# A minibinder against bacterial ribosomal protein uS5

The target is uS5, a protein of the small subunit of the bacterial ribosome.

Target sequence: MNTQINQEEEKQIVIEIRRVTKVTKGGKNLSFRALVVVGNGKGKAGFGIGKAGEVPEAIRKGAEKAKKNMITIPLKGTTIPHSVEAKAGASKVILKPASKGHGMVVGRTMRAFLQVAGIKDITGKCLGSTNPINVVNATVKALLKLKPTKEIVNETSST

The site spans a strand running from Lys11 to Arg19, the strand residue Phe32, and two helical patches. One patch holds Val55, Pro56 and Ile59, just after the loop residue Glu54; the other holds Arg108, Arg111, Ala112, Gln115 and Val116. The binder is a 64-residue helical protein that meets this surface with its second and third helices.

Starting design: PESMAERVLRYLEEQKEKYGDELEKIIDSFEKMFRKMLKNGNSDERLEFFLEMMEDFFKEEEQQ

Every structure here is computed, and every gain, loss or tie is a calculated estimate rather than a measurement.

## Trial 1: R46Y

R46Y, in the binder's third helix, is predicted to boost binding greatly. Arg46 holds its positive charge close to the target's Lys11, whereas Tyr46 packs against Lys11, Ile13 and Gln115. The gain plausibly comes from both removing repulsion and laying a ring across nonpolar surface.

Nearby, the binder's Phe49 reaches the target's Gln115 and its Met53 reaches Val14. The design advances despite losing salt bridges from Glu52 and Glu60 to the target's Arg108 and Arg18. R46Y is carried forward into the running best.

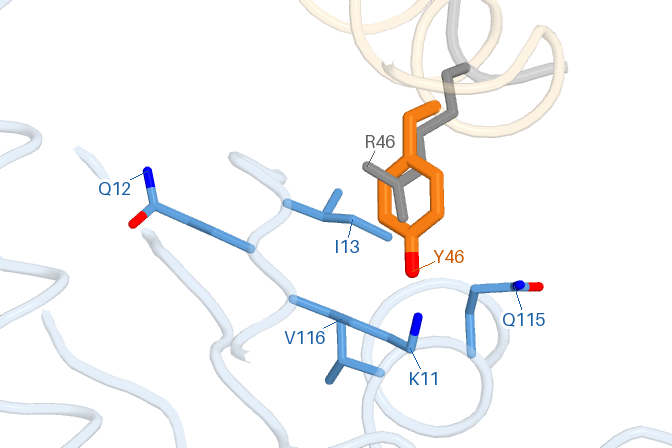
R46Y beside target Lys11, Ile13 and Gln115, with the old side chain gray, the new one orange and target residues blue. The close-ups each come from a single predicted structure, whose polar contacts are dashed; the description keeps to bonds found in a majority of the models.

## Trial 2: F50H

With F50H, also in the third helix, the design comes out far behind in the prediction. Phe50 has no stable contact with the target, while His50 meets Ile13 and Val14 and hydrogen-bonds to the Val14 backbone. Meanwhile the binder's Phe49 shifts from Arg111 and Gln115 toward Ile15, and its Met33 leaves Ile59. The new hydrogen bond apparently does not pay for the rearrangement, and Phe50 may also support the binder's own core.

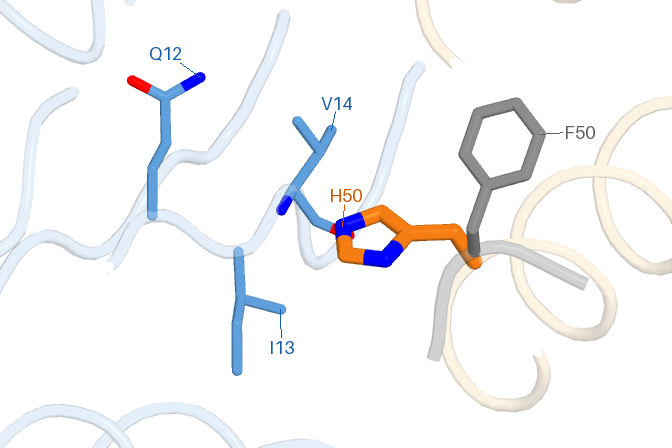
F50H next to target Gln12, Ile13 and Val14.

## Trial 3: Y46M and D56Y

Together, Y46M and D56Y underperform the running best in silico by a wide margin. Met46 keeps the target's Ile13 but gives up Lys11 and Gln115. Farther along the third helix, Tyr56 rests against the target's Arg108 but lacks the charge for the salt bridge that Asp56 makes. Either loss could matter, and the trial cannot separate them.

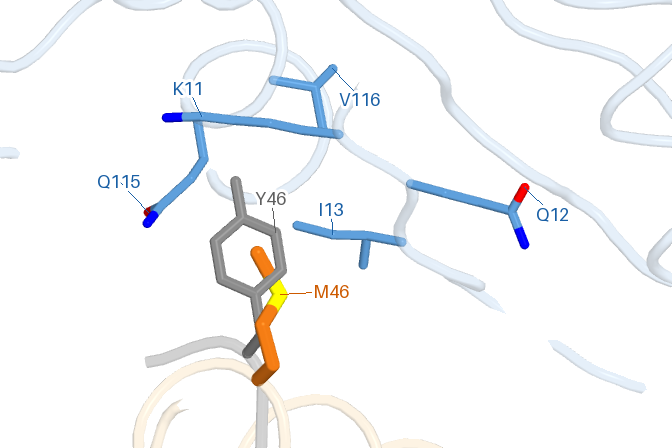
Y46M with target Lys11, Ile13 and Gln115.

## Trial 4: K25A and E60I

K25A with E60I gives a poorer predicted binder. In the second helix, Ala25 loses the salt bridge from Lys25 to the target's Glu54. In the third, Ile60 lies against the target's Arg18 as Glu60 does, but cannot complement its charge. The binder's Phe57 also leaves Phe32. Weaker charge pairing is a reasonable explanation, though neither change is tested alone.

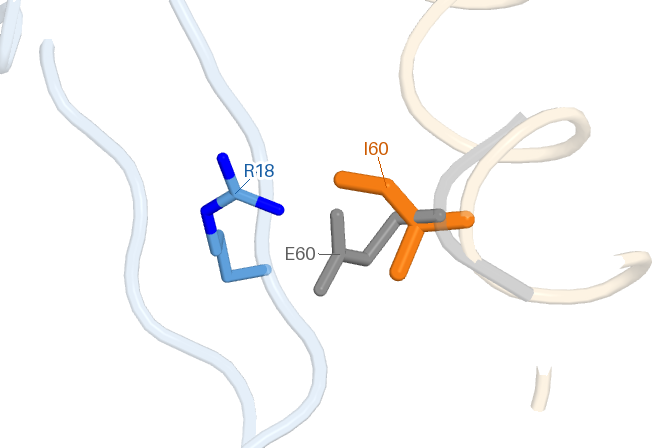
E60I alongside target Arg18.

## Trial 5: L23A and F49G

The pair L23A and F49G is predicted to diminish binding sharply. The complex cannot be placed reliably, so there are no new contacts to interpret. In the running best, second-helix Leu23 only grazes the target's Arg19, while Phe49 sits among Ile13, Arg108, Arg111, Ala112 and Gln115. Glycine removes that ring and tends to destabilize helices, making it the likelier cause, although Ala23 could also weaken the fold.

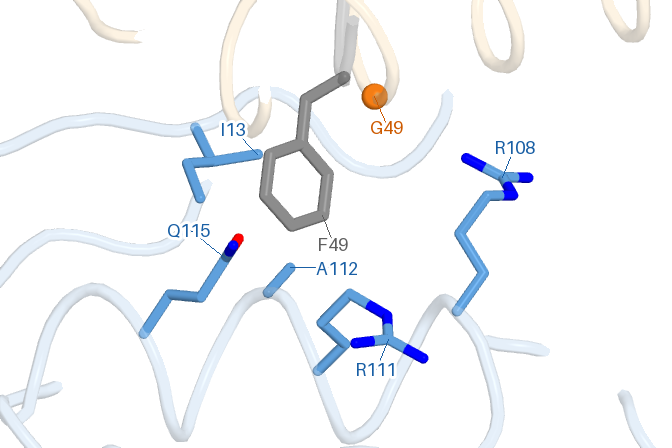
F49G amid target Ile13, Arg108, Arg111, Ala112 and Gln115.

## Trial 6: S29F and E45V

S29F and E45V together come out ahead in the prediction. Ser29, in the second helix, touches only the target's Pro56; Phe29 covers Val55, Pro56 and Ile59, a nonpolar patch well suited to an aromatic ring. At the start of the third helix, Val45 trades the hydrogen bond between Glu45 and the target's Gln115 for packing on the same residue. The binder's Glu60 also regains its salt bridge with Arg18.

The broader nonpolar coverage is an appealing explanation, but the credit belongs to the pair. Both changes join Tyr46 in the running best.

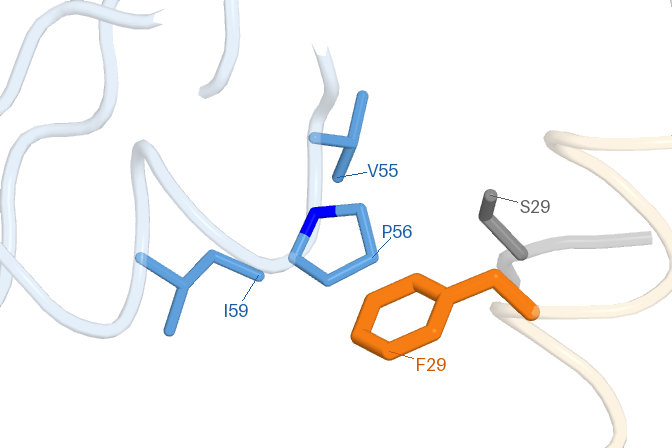
S29F against target Val55, Pro56 and Ile59.

## Trial 7: Y46R and D56E

Combining Y46R and D56E leaves the design markedly inferior by the score. Arg46 touches the target's Ile13 but again brings positive charge near Lys11, and Gln115 loses contact with binder positions 45, 46 and 49. Glu56 retains the charge of Asp56, yet the longer side chain does not hold the salt bridge to Arg108. The result agrees with trial 1, though Glu56 may add to the cost.

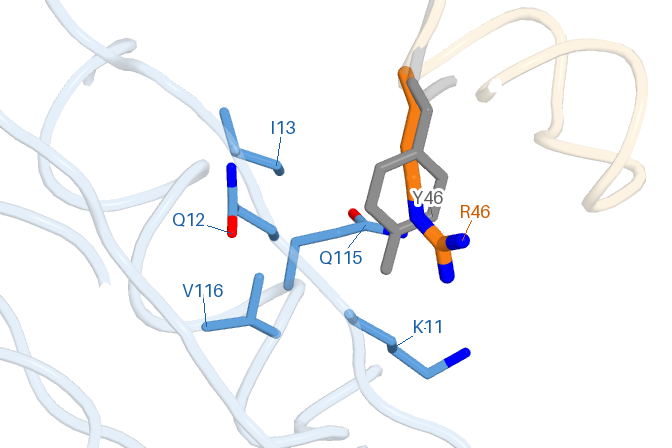
Y46R near target Lys11, Ile13 and Gln115.

## Trial 8: Y46L

On its own, Y46L yields a much poorer predicted binder. Leu46 retains the target's Ile13 but reaches neither Lys11 nor Gln115. The binder's Val45 also parts from Gln115, and Glu52 loses a salt bridge to Arg111. Leucine is uncharged, so escaping repulsion is evidently not enough here; the reach and flat shape of tyrosine probably matter too.

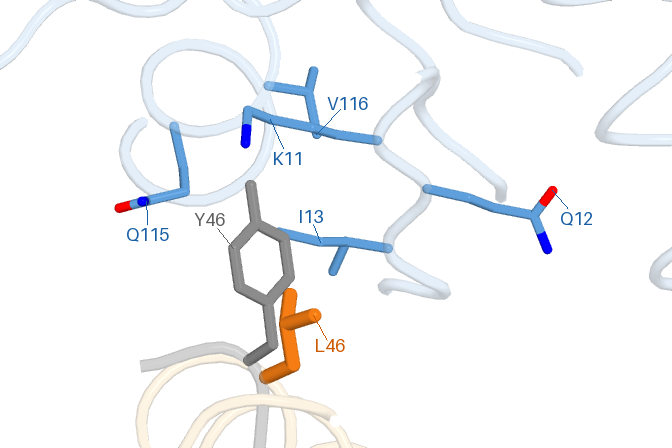
Y46L facing target Lys11, Ile13 and Gln115.

## Trial 9: I26T

I26T, in the second helix, underperforms in silico. Ile26 packs against the target's Phe32, while Thr26 finds no lasting partner. Both side chains are beta-branched, but threonine is shorter and carries a hydroxyl, which likely makes it a poorer match for the aromatic surface.

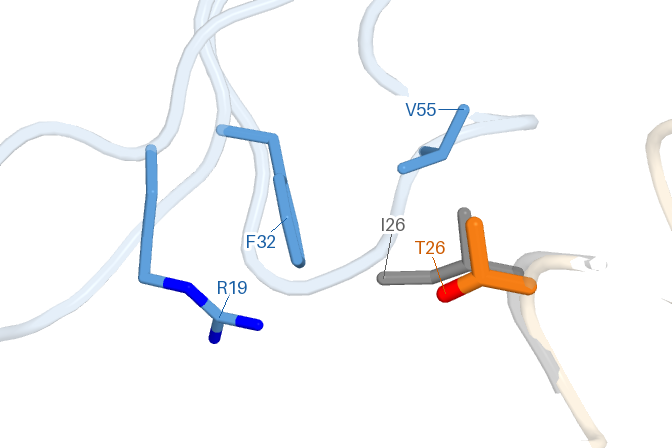
I26T with target Arg19, Phe32 and Val55.

## Trial 10: M53H

M53H is predicted to diminish binding severely. Met53 lies along the target's strand, touching Val14, Ile15, Glu16 and Ile17. With His53, no dependable binding arrangement emerges, so the explanation rests on the old contacts. A flexible nonpolar chain can probably follow this strand in a way that a rigid, polar ring cannot.

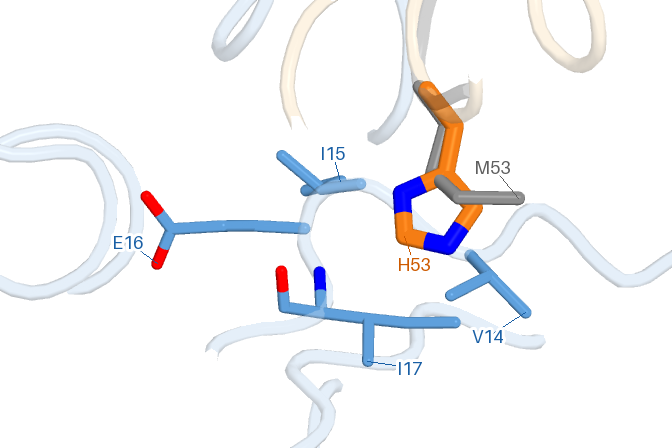
M53H laid onto the earlier design's pose, beside target Val14, Ile15, Glu16 and Ile17.

## Trial 11: N42E and F49L

N42E with F49L comes out about level in the prediction. Binder position 42 is in a loop and makes no persistent target contact as either residue. Leu49 keeps the target's Ile13, Arg108, Arg111 and Ala112, giving up Gln115, and the binder's Glu52 loses its salt bridge to Arg111. Leucine seems able to stand in for the ring, at least alongside Glu42. Neither change is kept.

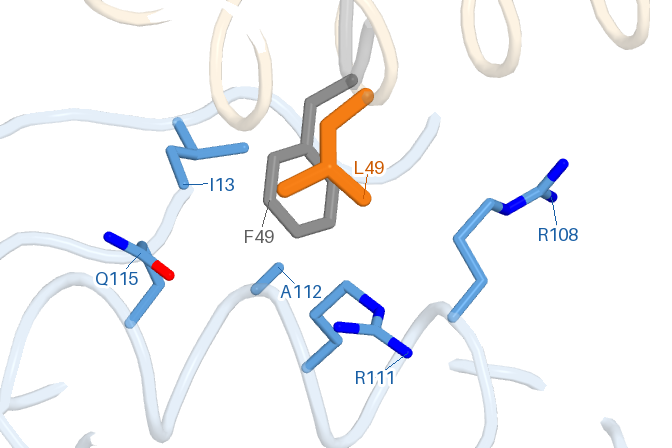
F49L among target Ile13, Arg108, Arg111, Ala112 and Gln115.

## Trial 12: I26T and F50H

Paired, I26T and F50H are inferior to the running best by the score. Thr26 exchanges the target's Phe32 for Val55, which gains contact with the binder's Phe30 and loses it with Phe29. His50 again touches Ile13 and Val14 and hydrogen-bonds to the Val14 backbone, while the binder's Phe49 again leaves Gln115. The setback is smaller than that of F50H alone in trial 2, but the parent design differs, so this does not show that Thr26 compensates.

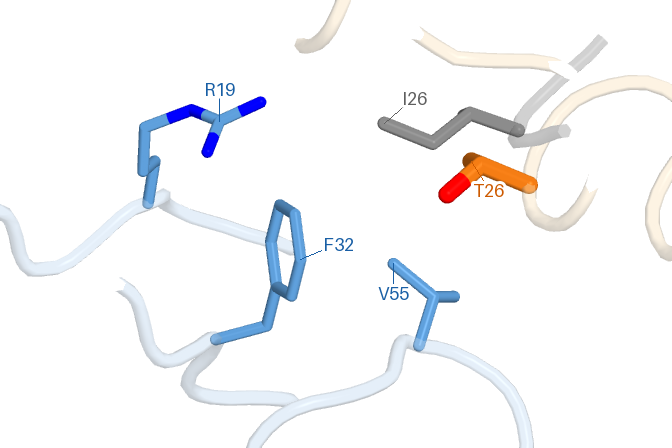
I26T shown with target Arg19, Phe32 and Val55.

## Trial 13: Y46W and F49L

Y46W and F49L together fall far behind in the prediction. Trp46 preserves the tyrosine's target contacts and adds Val116, but Leu49 now touches only Arg111, and the binder's Val45 leaves Gln115. Since Leu49 is tolerated in trial 11, the bulkier tryptophan may be displacing its neighbors one helical turn away. Trp46 is not tested alone, so the problem could be specific to this combination.

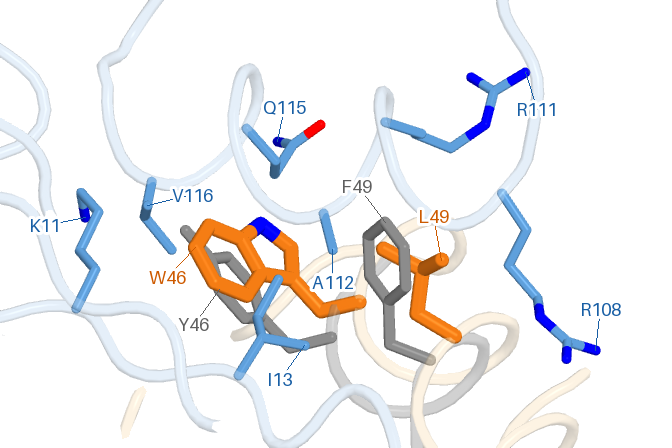
Y46W and F49L with target Lys11, Ile13, Arg108, Arg111, Ala112, Gln115 and Val116.

## Trial 14: F49V

F49V underperforms heavily in silico. Val49 still meets the target's Ile13, Arg108 and Ala112 but loses Arg111 and Gln115. New contacts from the binder's Val45 to Arg111 and Met33 to Val14 do not make up the difference. Compared with leucine, valine is shorter and less comfortable in a helix, so it probably underfills this space.

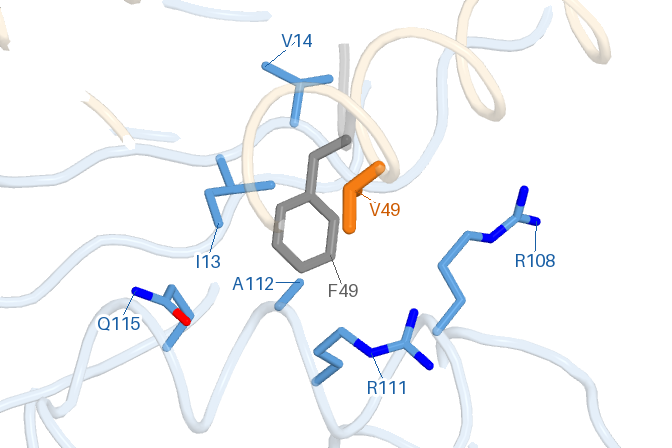
F49V beside target Ile13, Arg108, Arg111, Ala112 and Gln115.

## Trial 15: Y46Q

The Y46Q variant is a far poorer predicted binder. Gln46 maintains none of the tyrosine's packing on the target's Lys11, Ile13 and Gln115, and the binder's Val45 also loses Gln115. A flexible polar side chain presumably favors solvent over this surface, even with no charge to repel Lys11.

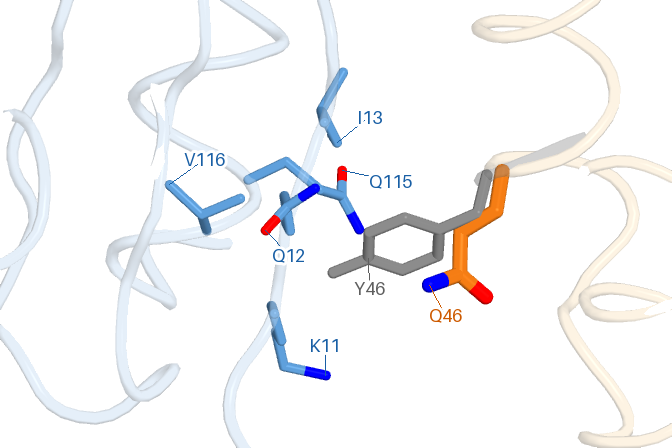
Y46Q next to target Lys11, Ile13 and Gln115.

## Trial 16: F49W

F49W is predicted to diminish binding substantially. Trp49 keeps the target's Ile13 and Arg108 and picks up Ile15, but abandons Arg111, Ala112 and Gln115. The larger ring appears not to fit where phenylalanine sits and shifts toward the strand. With the valine result, this suggests both an upper and a lower size limit.

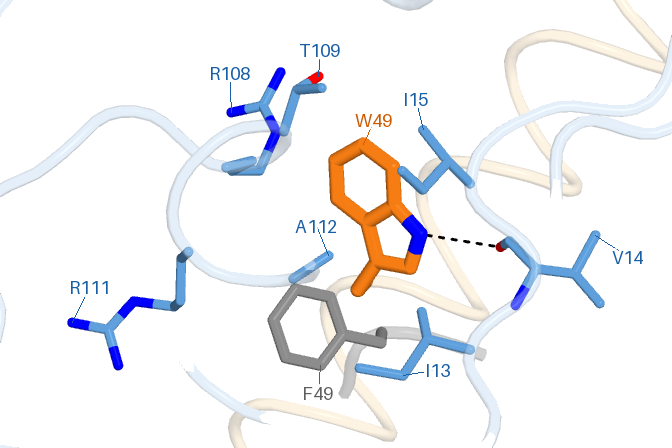
F49W with target Ile13, Ile15, Arg108, Arg111 and Ala112.

## Trial 17: F30L and V45I

F30L with V45I leaves predicted binding essentially unchanged. Leu30, in the second helix, loses the contact that Phe30 makes with the target's Ile17, while Ile45 packs on Gln115 as valine does. The binder's Glu52 also drops its salt bridge to Arg111. Both positions may have some latitude, although opposing effects could cancel. The running best stands.

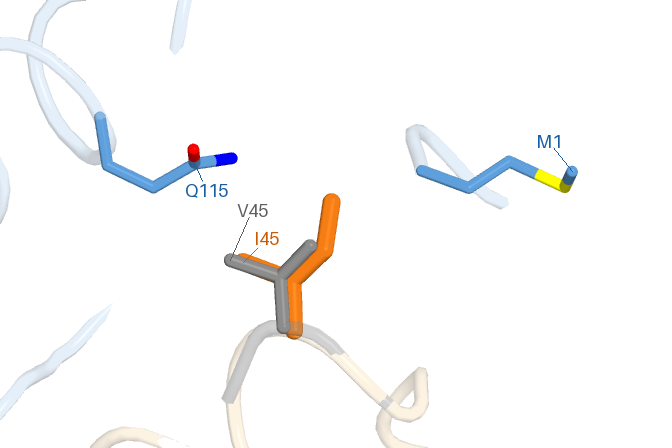
V45I near target Met1 and Gln115.

## The final design

The best design overall is that of trial 6, carrying S29F, E45V and R46Y. It is a far better predicted binder than the start, and its interface is modelled with confidence.

Final sequence: PESMAERVLRYLEEQKEKYGDELEKIIDFFEKMFRKMLKNGNSDVYLEFFLEMMEDFFKEEEQQ

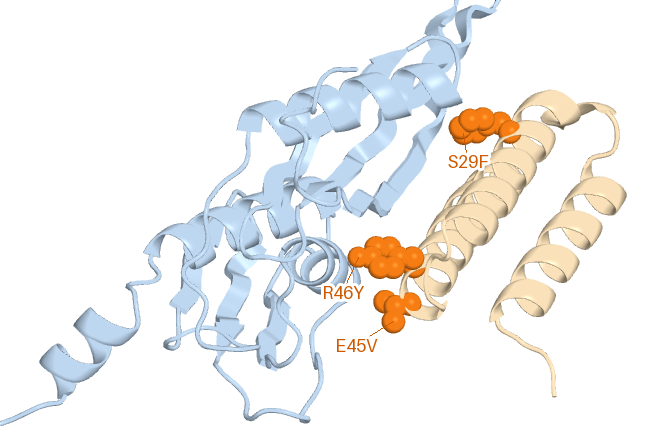
The whole final complex, with the target pale blue, the binder pale orange and the side chains changed by S29F, E45V and R46Y as orange spheres.

## What this target wants

The predictions favor a third helix anchored by binder positions 46, 49 and 53. Position 46 prefers tyrosine, spanning the target's Lys11, Ile13 and Gln115; arginine, leucine and glutamine fare much worse, as do the pairs containing methionine or tryptophan. Position 49 suits phenylalanine, or possibly leucine, between the target's Ile13 and its helix around Ala112. Avoid valine and tryptophan there, and probably glycine. Position 53 favors methionine over histidine along the strand, and Phe50 is best retained despite making no steady target contact.

On the second helix, the predictions favor nonpolar Ile26 against the target's Phe32, and Phe29 over Val55, Pro56 and Ile59, the latter supported only jointly with Val45 against Gln115. The binder's Phe30 and Phe57 cover Ile17, though Phe30 may be replaceable.

Around this core, the final model pairs the binder's Lys25 with the target's Glu54, Asp56 with Arg108, Glu52 with Arg111, Glu60 with Arg18 and Glu61 with Arg19. None of these bridges is tested in isolation, and the one to Arg111 can disappear with little predicted cost. Overall, the predictions favor well-fitted nonpolar and aromatic side chains bordered by complementary charges, with no positive charge facing the target's Lys11.